Engineer: The surface this binder covers is mostly loops, with some strand and helix, on the Fe-S cluster assembly protein SufT from an unclassified Candidatus Omnitrophota organism. The binder is a 72-residue minibinder with two helices.

Target sequence: MKFQEQEKITLLRDVEATEIPYGTKINLYKGTEVTLTQSLGGTFTVITHQGQMVSLSGKDADALGKDKASEISLPKTEAGEIDVEKAVWGQLRTCYDPEIPHNIVDLGLIYECKIEPINEAGDKKVSIVMTLTAPGCGMGDWLSKDARNKILTIPTVKDCNVQVTFDPPWDRSKMSPALRREFM

Starting binder: SDDDPDEIRVRRFLERFIPMVEYFRKKLEEMRGGGASDEEIRRLLNQFANLAEFYIEVFRIMLRRLRERRRQ

Co-folded model of the target and the binder:
Amino acid sequence: MKFQEQEKITLLRDVEATEIPYGTKINLYKGTEVTLTQSLGGTFTVITHQGQMVSLSGKDADALGKDKASEISLPKTEAGEIDVEKAVWGQLRTCYDPEIPHNIVDLGLIYECKIEPINEAGDKKVSIVMTLTAPGCGMGDWLSKDARNKILTIPTVKDCNVQVTFDPPWDRSKMSPALRREFM
Amino acid sequence: SDDDPDEIRVRRFLERFIPMVEYFRKKLEEMRGGGASDEEIRRLLNQFANLAEFYIEVFRIMLRRLRERRRQ
């Protein structure tokens, strides 16, 4: 497991962030110096001088002087239509734990992914059941919103529900084989 | 504070243990009050132990990085 290099940044505008691990909202103000410690999946983890560790969403990249992440290309079926299942899993692989620098699919946090038609026009509803590595952690809302927002960018997906559960609790055996070897 | 960001990350990571420990404590309390079997309780305690081992391993990696950066 490798953590990225730190970068000192002066905020370019006011921004609302989410405090790790509690999930509470805090305001950061233009001109505040922060240290960027993680920039993965188009989201950001920063540390303030006051010792706060917070997450910013990709919509706030400009507050850090960063460009928004490029959109993921949409996978297609042999018939040339959007492969919604592959697109959904692709979006989920851009979602990262704000402290552990691995995506939520490789961590094994996705318990269930259902894709259902909602009309004859080919529109889909996506339902995700996921967990966190730490039960009771307050970052569940932040992470589920990140996943939901990314899945809703898929053109044929018109509804998305992301549920967080700790039953069963997560354990390291759910990680991908390659990732498990890093923690053995 | 003026603390090293790596030290702050370690401290914030340790704070994840508080809600995790409280989750398992409450779950155990509910199971005993509900008449859970010895095997069900043992399974819960093993789940806690496995998760704690993972968090200790991540914590050791963070400490190694902190020591390496301070030598530079």

Analyst: Every structure and binding effect discussed here comes from computation rather than measurement. Each mutant alters the binder and is compared with the running best, initially the starting design.

Engineer: I only have budget for mutants that improve binding. Does Asp4 to Asn with Arg9 to Leu qualify?

Analyst: It doesn't; predicted binding goes down. Asp4 only grazes target Gln6, but Arg9 lies against target Phe3 and Met53. Neither replacement keeps a lasting contact, and the binder shifts. Leucine may lack the reach, though the two mutations can't be judged separately.

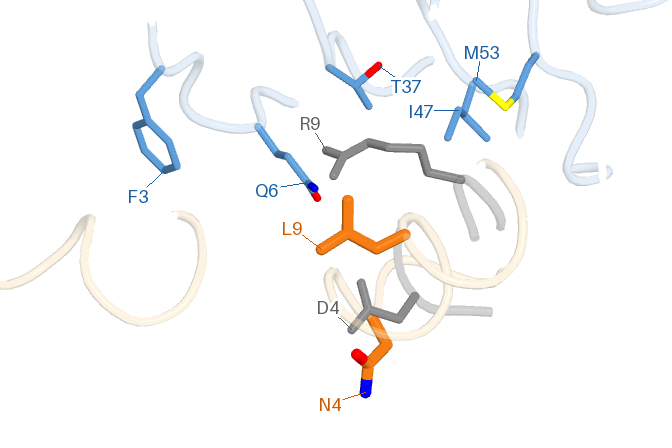
Arg9 to Leu and Asp4 to Asn, with old side chains gray, new ones orange, and target residues including Phe3, Gln6 and Met53 blue. Each close-up shows one of several predicted models, with close polar atoms joined by dashes; some don't hold up in repeat predictions, and the text doesn't count them.

Engineer: Is Met62 to Tyr with Arg69 to Ala harmful or helpful?

Analyst: Harmful, the prediction says. Tyrosine keeps methionine's contact with target Phe3 and adds a hydrogen bond to the target's Glu99 backbone. Alanine, however, gives up arginine's salt bridge to target Glu5 and hydrogen bond to Gln6, which may outweigh that gain.

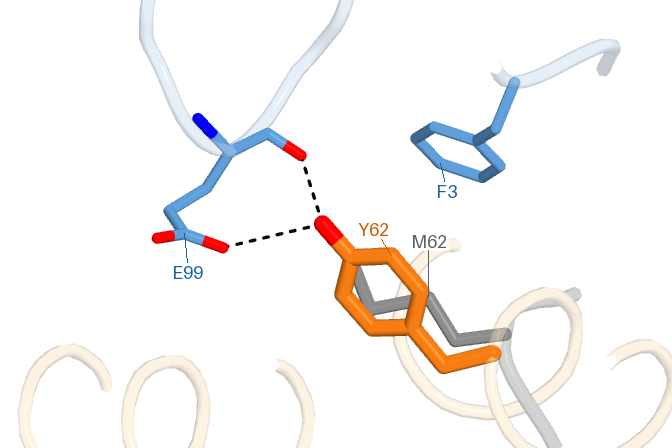
Met62 to Tyr, with target Phe3 and Glu99.

Engineer: Does Met20 to Gln bring stronger binding than the running best?

Analyst: No, modelled binding weakens. Methionine rests on target Pro135, whereas glutamine moves to Ala134 and Gly136, hydrogen bonding to the latter's backbone. A polar amide seems a poor trade for nonpolar contact with the proline ring.

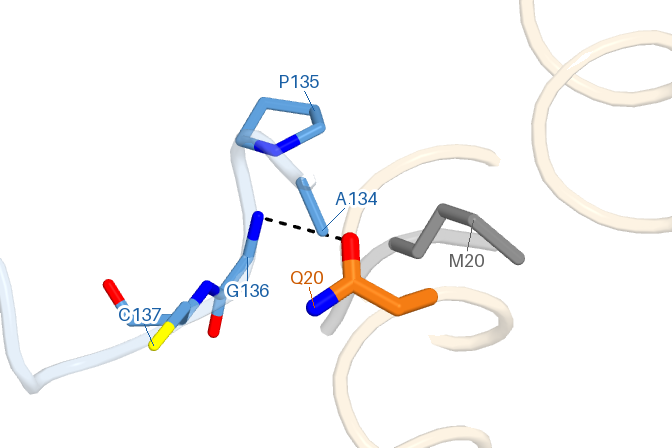
Met20 to Gln, with target Ala134 through Cys137.

Engineer: Does the Tyr23 to Trp mutant still hold onto the target as well?

Analyst: Yes, and it is predicted to hold even better. Tyrosine touches target Pro135 and Phe166 and hydrogen bonds to the Phe166 backbone. Tryptophan loses that bond but extends to Pro169 too, so broader ring contact probably matters more here. This becomes the running best.

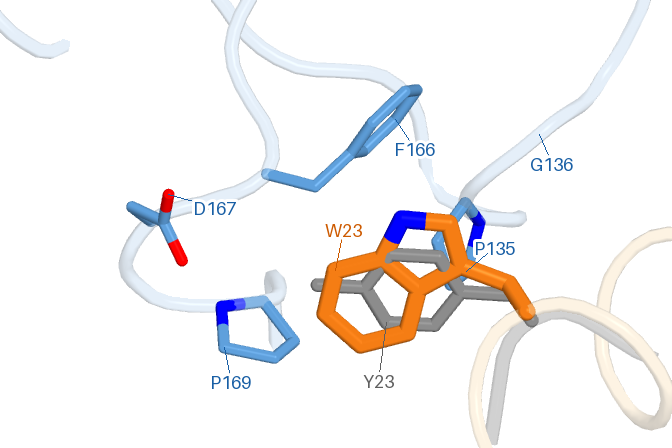
Tyr23 to Trp, with target residues including Pro135, Phe166 and Pro169.

Engineer: Up, down or flat: how does Pro5 to Gln affect binding?

Analyst: Down, by a large predicted margin. Proline sits against target Gln6 and Thr35, while glutamine finds no stable partner, and neighboring binder Asp6 loses its hydrogen bond to Gln6. The rigid ring may help seat the start of the first helix.

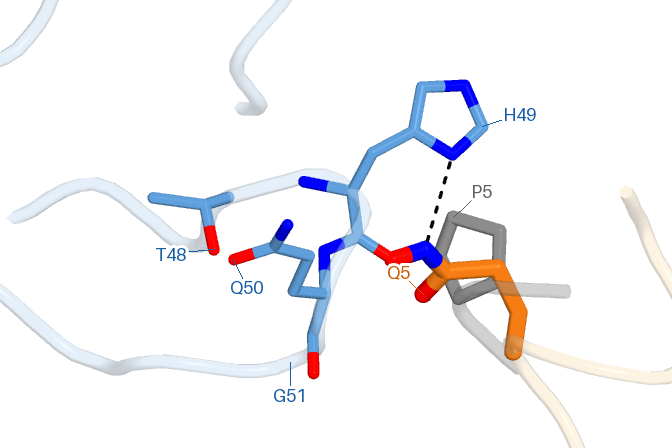
Pro5 to Gln, with the old binder overlaid on the new pose, beside target Thr48 through Gly51.

Engineer: Does Met20 to Ala with Leu45 to Gln make the association less stable?

Analyst: No, the computed association becomes more stable. Alanine keeps the contacts methionine now has with target Ala134 and Pro135, and gains a backbone-to-backbone hydrogen bond with Pro135, perhaps by letting the helix approach closer. Position 45 has no persistent target contact either way. This mutant alone can't apportion credit, and both mutations enter the running best.

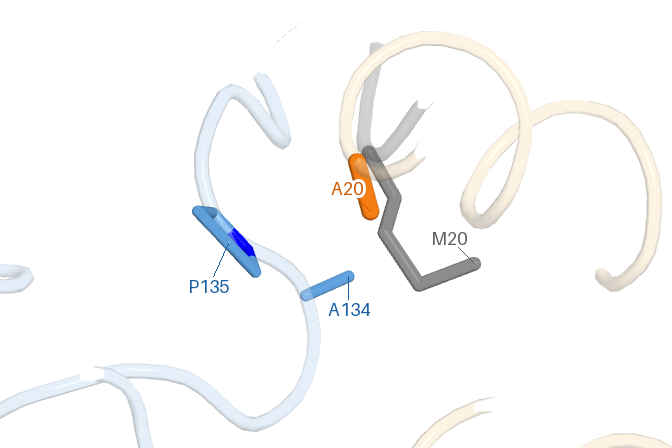
Met20 to Ala, with target Ala134 and Pro135.

Engineer: Does Arg12 to Met earn a place in my budget?

Analyst: It doesn't; predicted binding is flat. Arginine forms a salt bridge with target Glu19, hydrogen bonds to the Ile20 and Gly51 backbones, and touches Pro21 and Met53. Methionine retains only Met53, which binder Arg9 also picks up. The contacts don't explain why so much loss costs so little. Arginine stays.

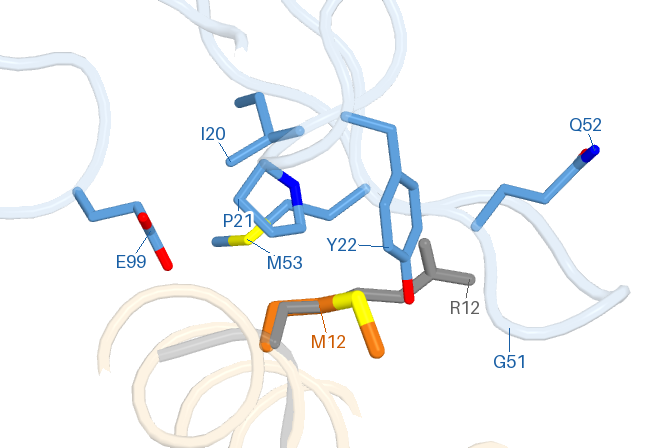
Arg12 to Met, with target residues including Ile20, Pro21, Gly51 and Met53.

Engineer: Is Ala20 to Val helpful or harmful?

Analyst: Very harmful, according to the model. Valine keeps target Ala134 and reaches Cys137, but loses Pro135, backbone hydrogen bond included. Size alone can't explain it, since valine is smaller than the original methionine. Branching next to the backbone may crowd this loop, and it also suits helices poorly.

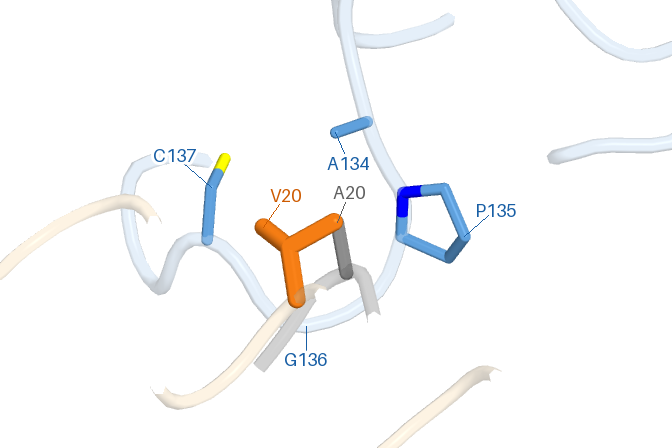
Ala20 to Val, with target Ala134 through Cys137.

Engineer: Does Asn50 to Asp bind more strongly than the running best?

Analyst: Yes, stronger binding is predicted. Asparagine just touches target Asp171. Aspartate adds a salt bridge to target Arg172 and a hydrogen bond to its backbone, which apparently outweigh the like charge of Asp171 nearby. This is now the running best.

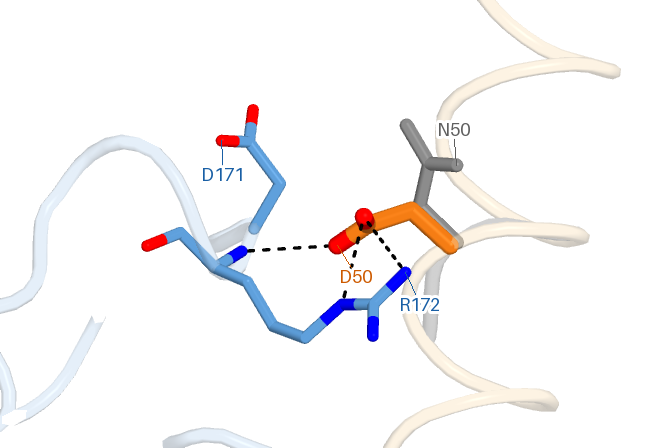
Asn50 to Asp, with target Asp171 and Arg172.

Engineer: Does the Arg16 to Tyr mutant keep as good a hold?

Analyst: No, it is expected to hold less well. Arginine makes salt bridges with target Asp97 and Glu99 and a hydrogen bond to Thr133. Tyrosine keeps Pro21 and Cys137 and also meets Ile20, Glu99 and Met139, but makes none of those polar bonds. This acidic spot seems to prefer a positive charge.

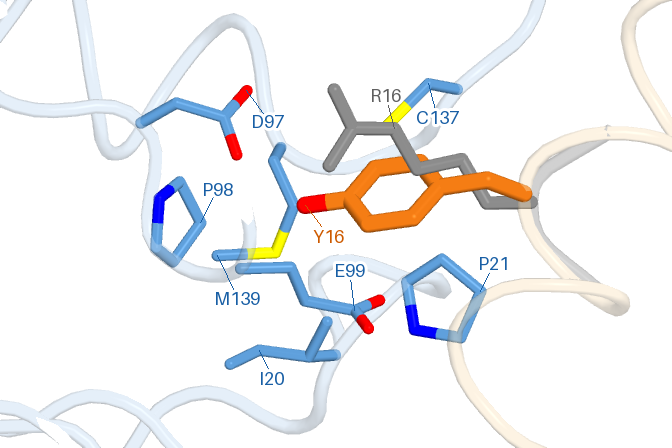
Arg16 to Tyr, with target residues including Pro21, Asp97, Glu99 and Met139.

Engineer: Is binding up, down or flat with Glu57 to Asp?

Analyst: Flat, as computed. Glutamate now leans on target Phe183, and the shorter aspartate exchanges that for a salt bridge with Arg172. Binder Asp50 already pairs with that arginine, so another acid may add little. Glutamate stays.

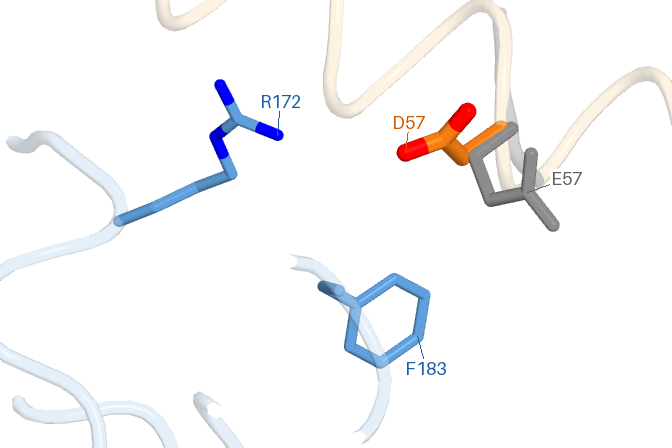
Glu57 to Asp, with target Arg172 and Phe183.

Engineer: Does Phe13 to Met destabilize the association?

Analyst: Yes, it becomes less stable in the model. Both side chains touch target Glu99 and Ile100, but the backbone hydrogen bond to Glu99 disappears, and binder Arg12 switches its salt bridge from target Glu19 to Glu99. The stiff ring may position this stretch better than a flexible chain.

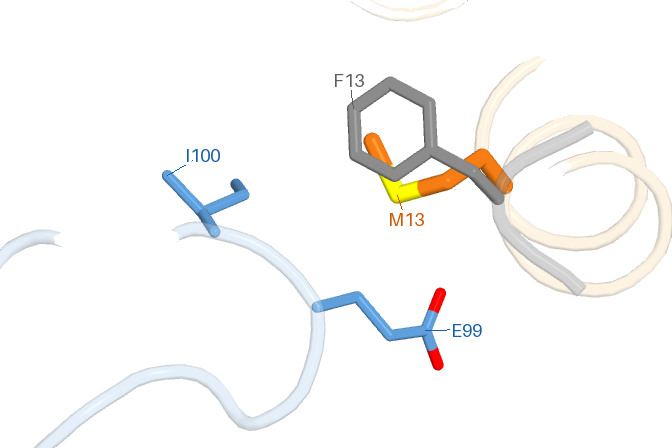
Phe13 to Met, with target Glu99 and Ile100.

Engineer: On the same budget, does Glu57 to Lys qualify?

Analyst: It doesn't; computed binding is level. Lysine keeps the contact with target Phe183 and hydrogen bonds to the backbones of Phe183 and Met184, but brings positive charge near Arg172. Those effects may cancel, and the position appears to accept either charge. The running best is unchanged.

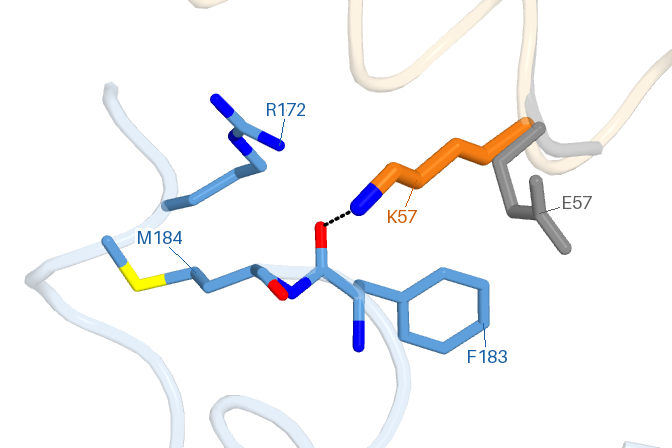
Glu57 to Lys, with target Arg172, Phe183 and Met184.

Engineer: Does Ala20 to Met harm or help?

Analyst: It is predicted to harm. Methionine still touches target Ala134 and Pro135, but the backbone hydrogen bond with Pro135 goes. Since binder Gln45 remains, this reversal isolates position 20 and supports crediting alanine in the earlier pair.

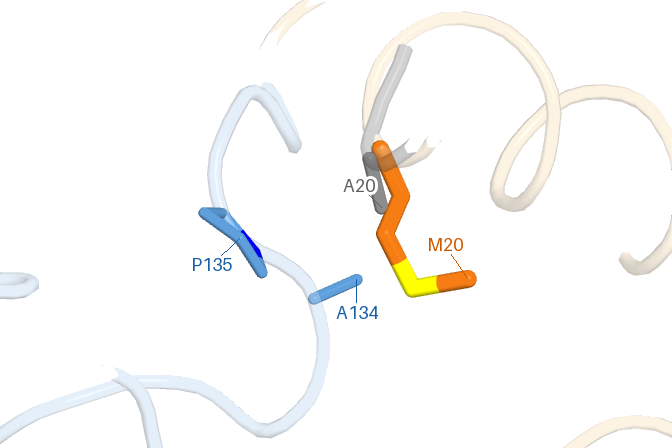
Ala20 to Met, with target Ala134 and Pro135.

Engineer: Does Pro5 to Leu with Arg69 to Leu give stronger binding?

Analyst: No, predicted binding weakens. Leu5 keeps target Thr35 but trades Gln6 for Ile47. Leu69 touches target Glu5 in place of arginine's hydrogen bond to Gln6. Both positions thus let go of Gln6, and either could be responsible.

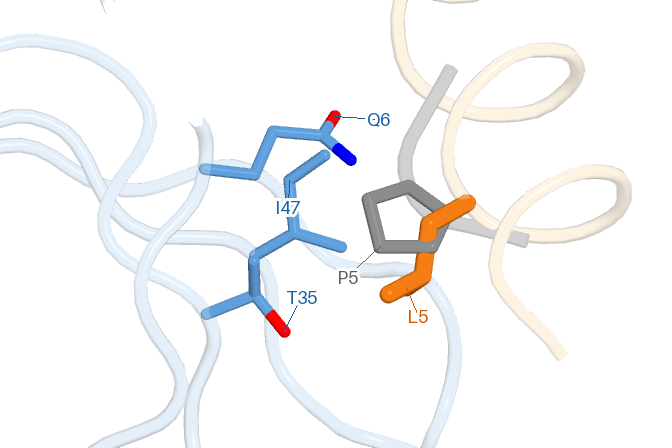
Pro5 to Leu, with target Gln6, Thr35 and Ile47.

Engineer: Does the Leu51 to Gln mutant hold on as well as the running best?

Analyst: Yes, about as well in the prediction. Both residues lie against target Trp170, and glutamine adds a hydrogen bond to its backbone. The cost of taking an amide out of water may offset that bond. Leucine stays.

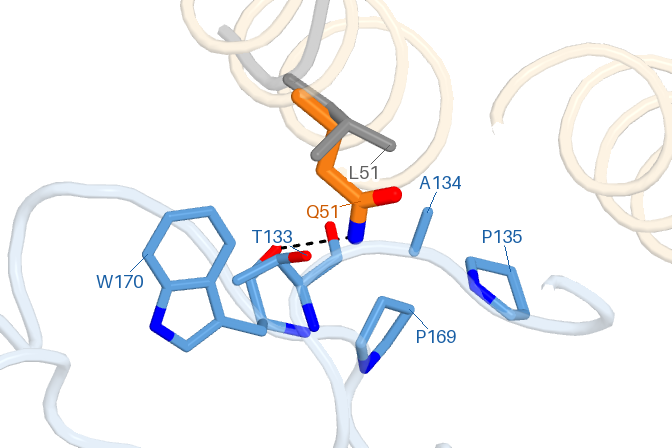
Leu51 to Gln, with target residues including Pro135 and Trp170.

Engineer: Which design comes out best overall?

Analyst: The one carrying Met20 to Ala, Tyr23 to Trp, Leu45 to Gln and Asn50 to Asp. It is predicted to bind far better than the start, with a confidently modelled interface.

Final binder: SDDDPDEIRVRRFLERFIPAVEWFRKKLEEMRGGGASDEEIRRLQNQFADLAEFYIEVFRIMLRRLRERRRQ

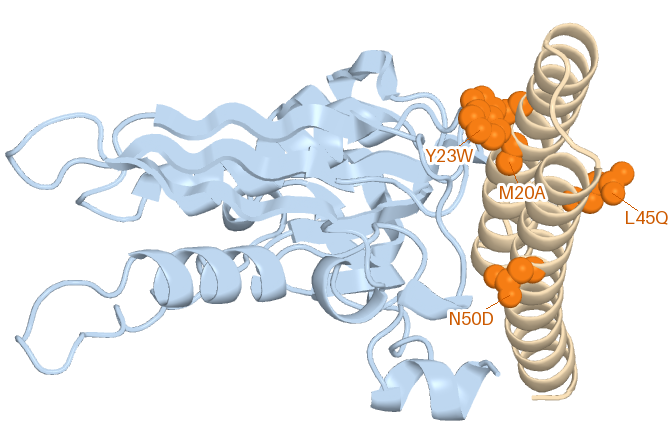
The final complex, with the target pale blue, the binder pale orange and side chains that differ from the start as orange spheres.

Engineer: So what does this target want from a binder?

Analyst: The predictions favor a close fit around target Pro135, with little alanine at binder position 20 and broad tryptophan at 23. They favor matched charges, with binder Arg16 facing target Asp97 and Glu99, and binder Asp50 facing Arg172. They also favor keeping the rings of binder Pro5, against target Gln6 and Thr35, and binder Phe13, against Glu99 and Ile100.

Binder Phe54 and Tyr55 sit deep in the modelled interface, though no mutant tests them. Binder Arg9 and Arg69 look worth keeping, but they change only in paired mutations. Positions 12, 51 and 57 tolerate the replacements tried, with no predicted gain.

The predictions argue against larger or branched side chains at 20, glutamine at 5, and giving up the charge at 16. An extra hydrogen bond alone is no guarantee of better predicted binding, especially when it displaces a good nonpolar contact.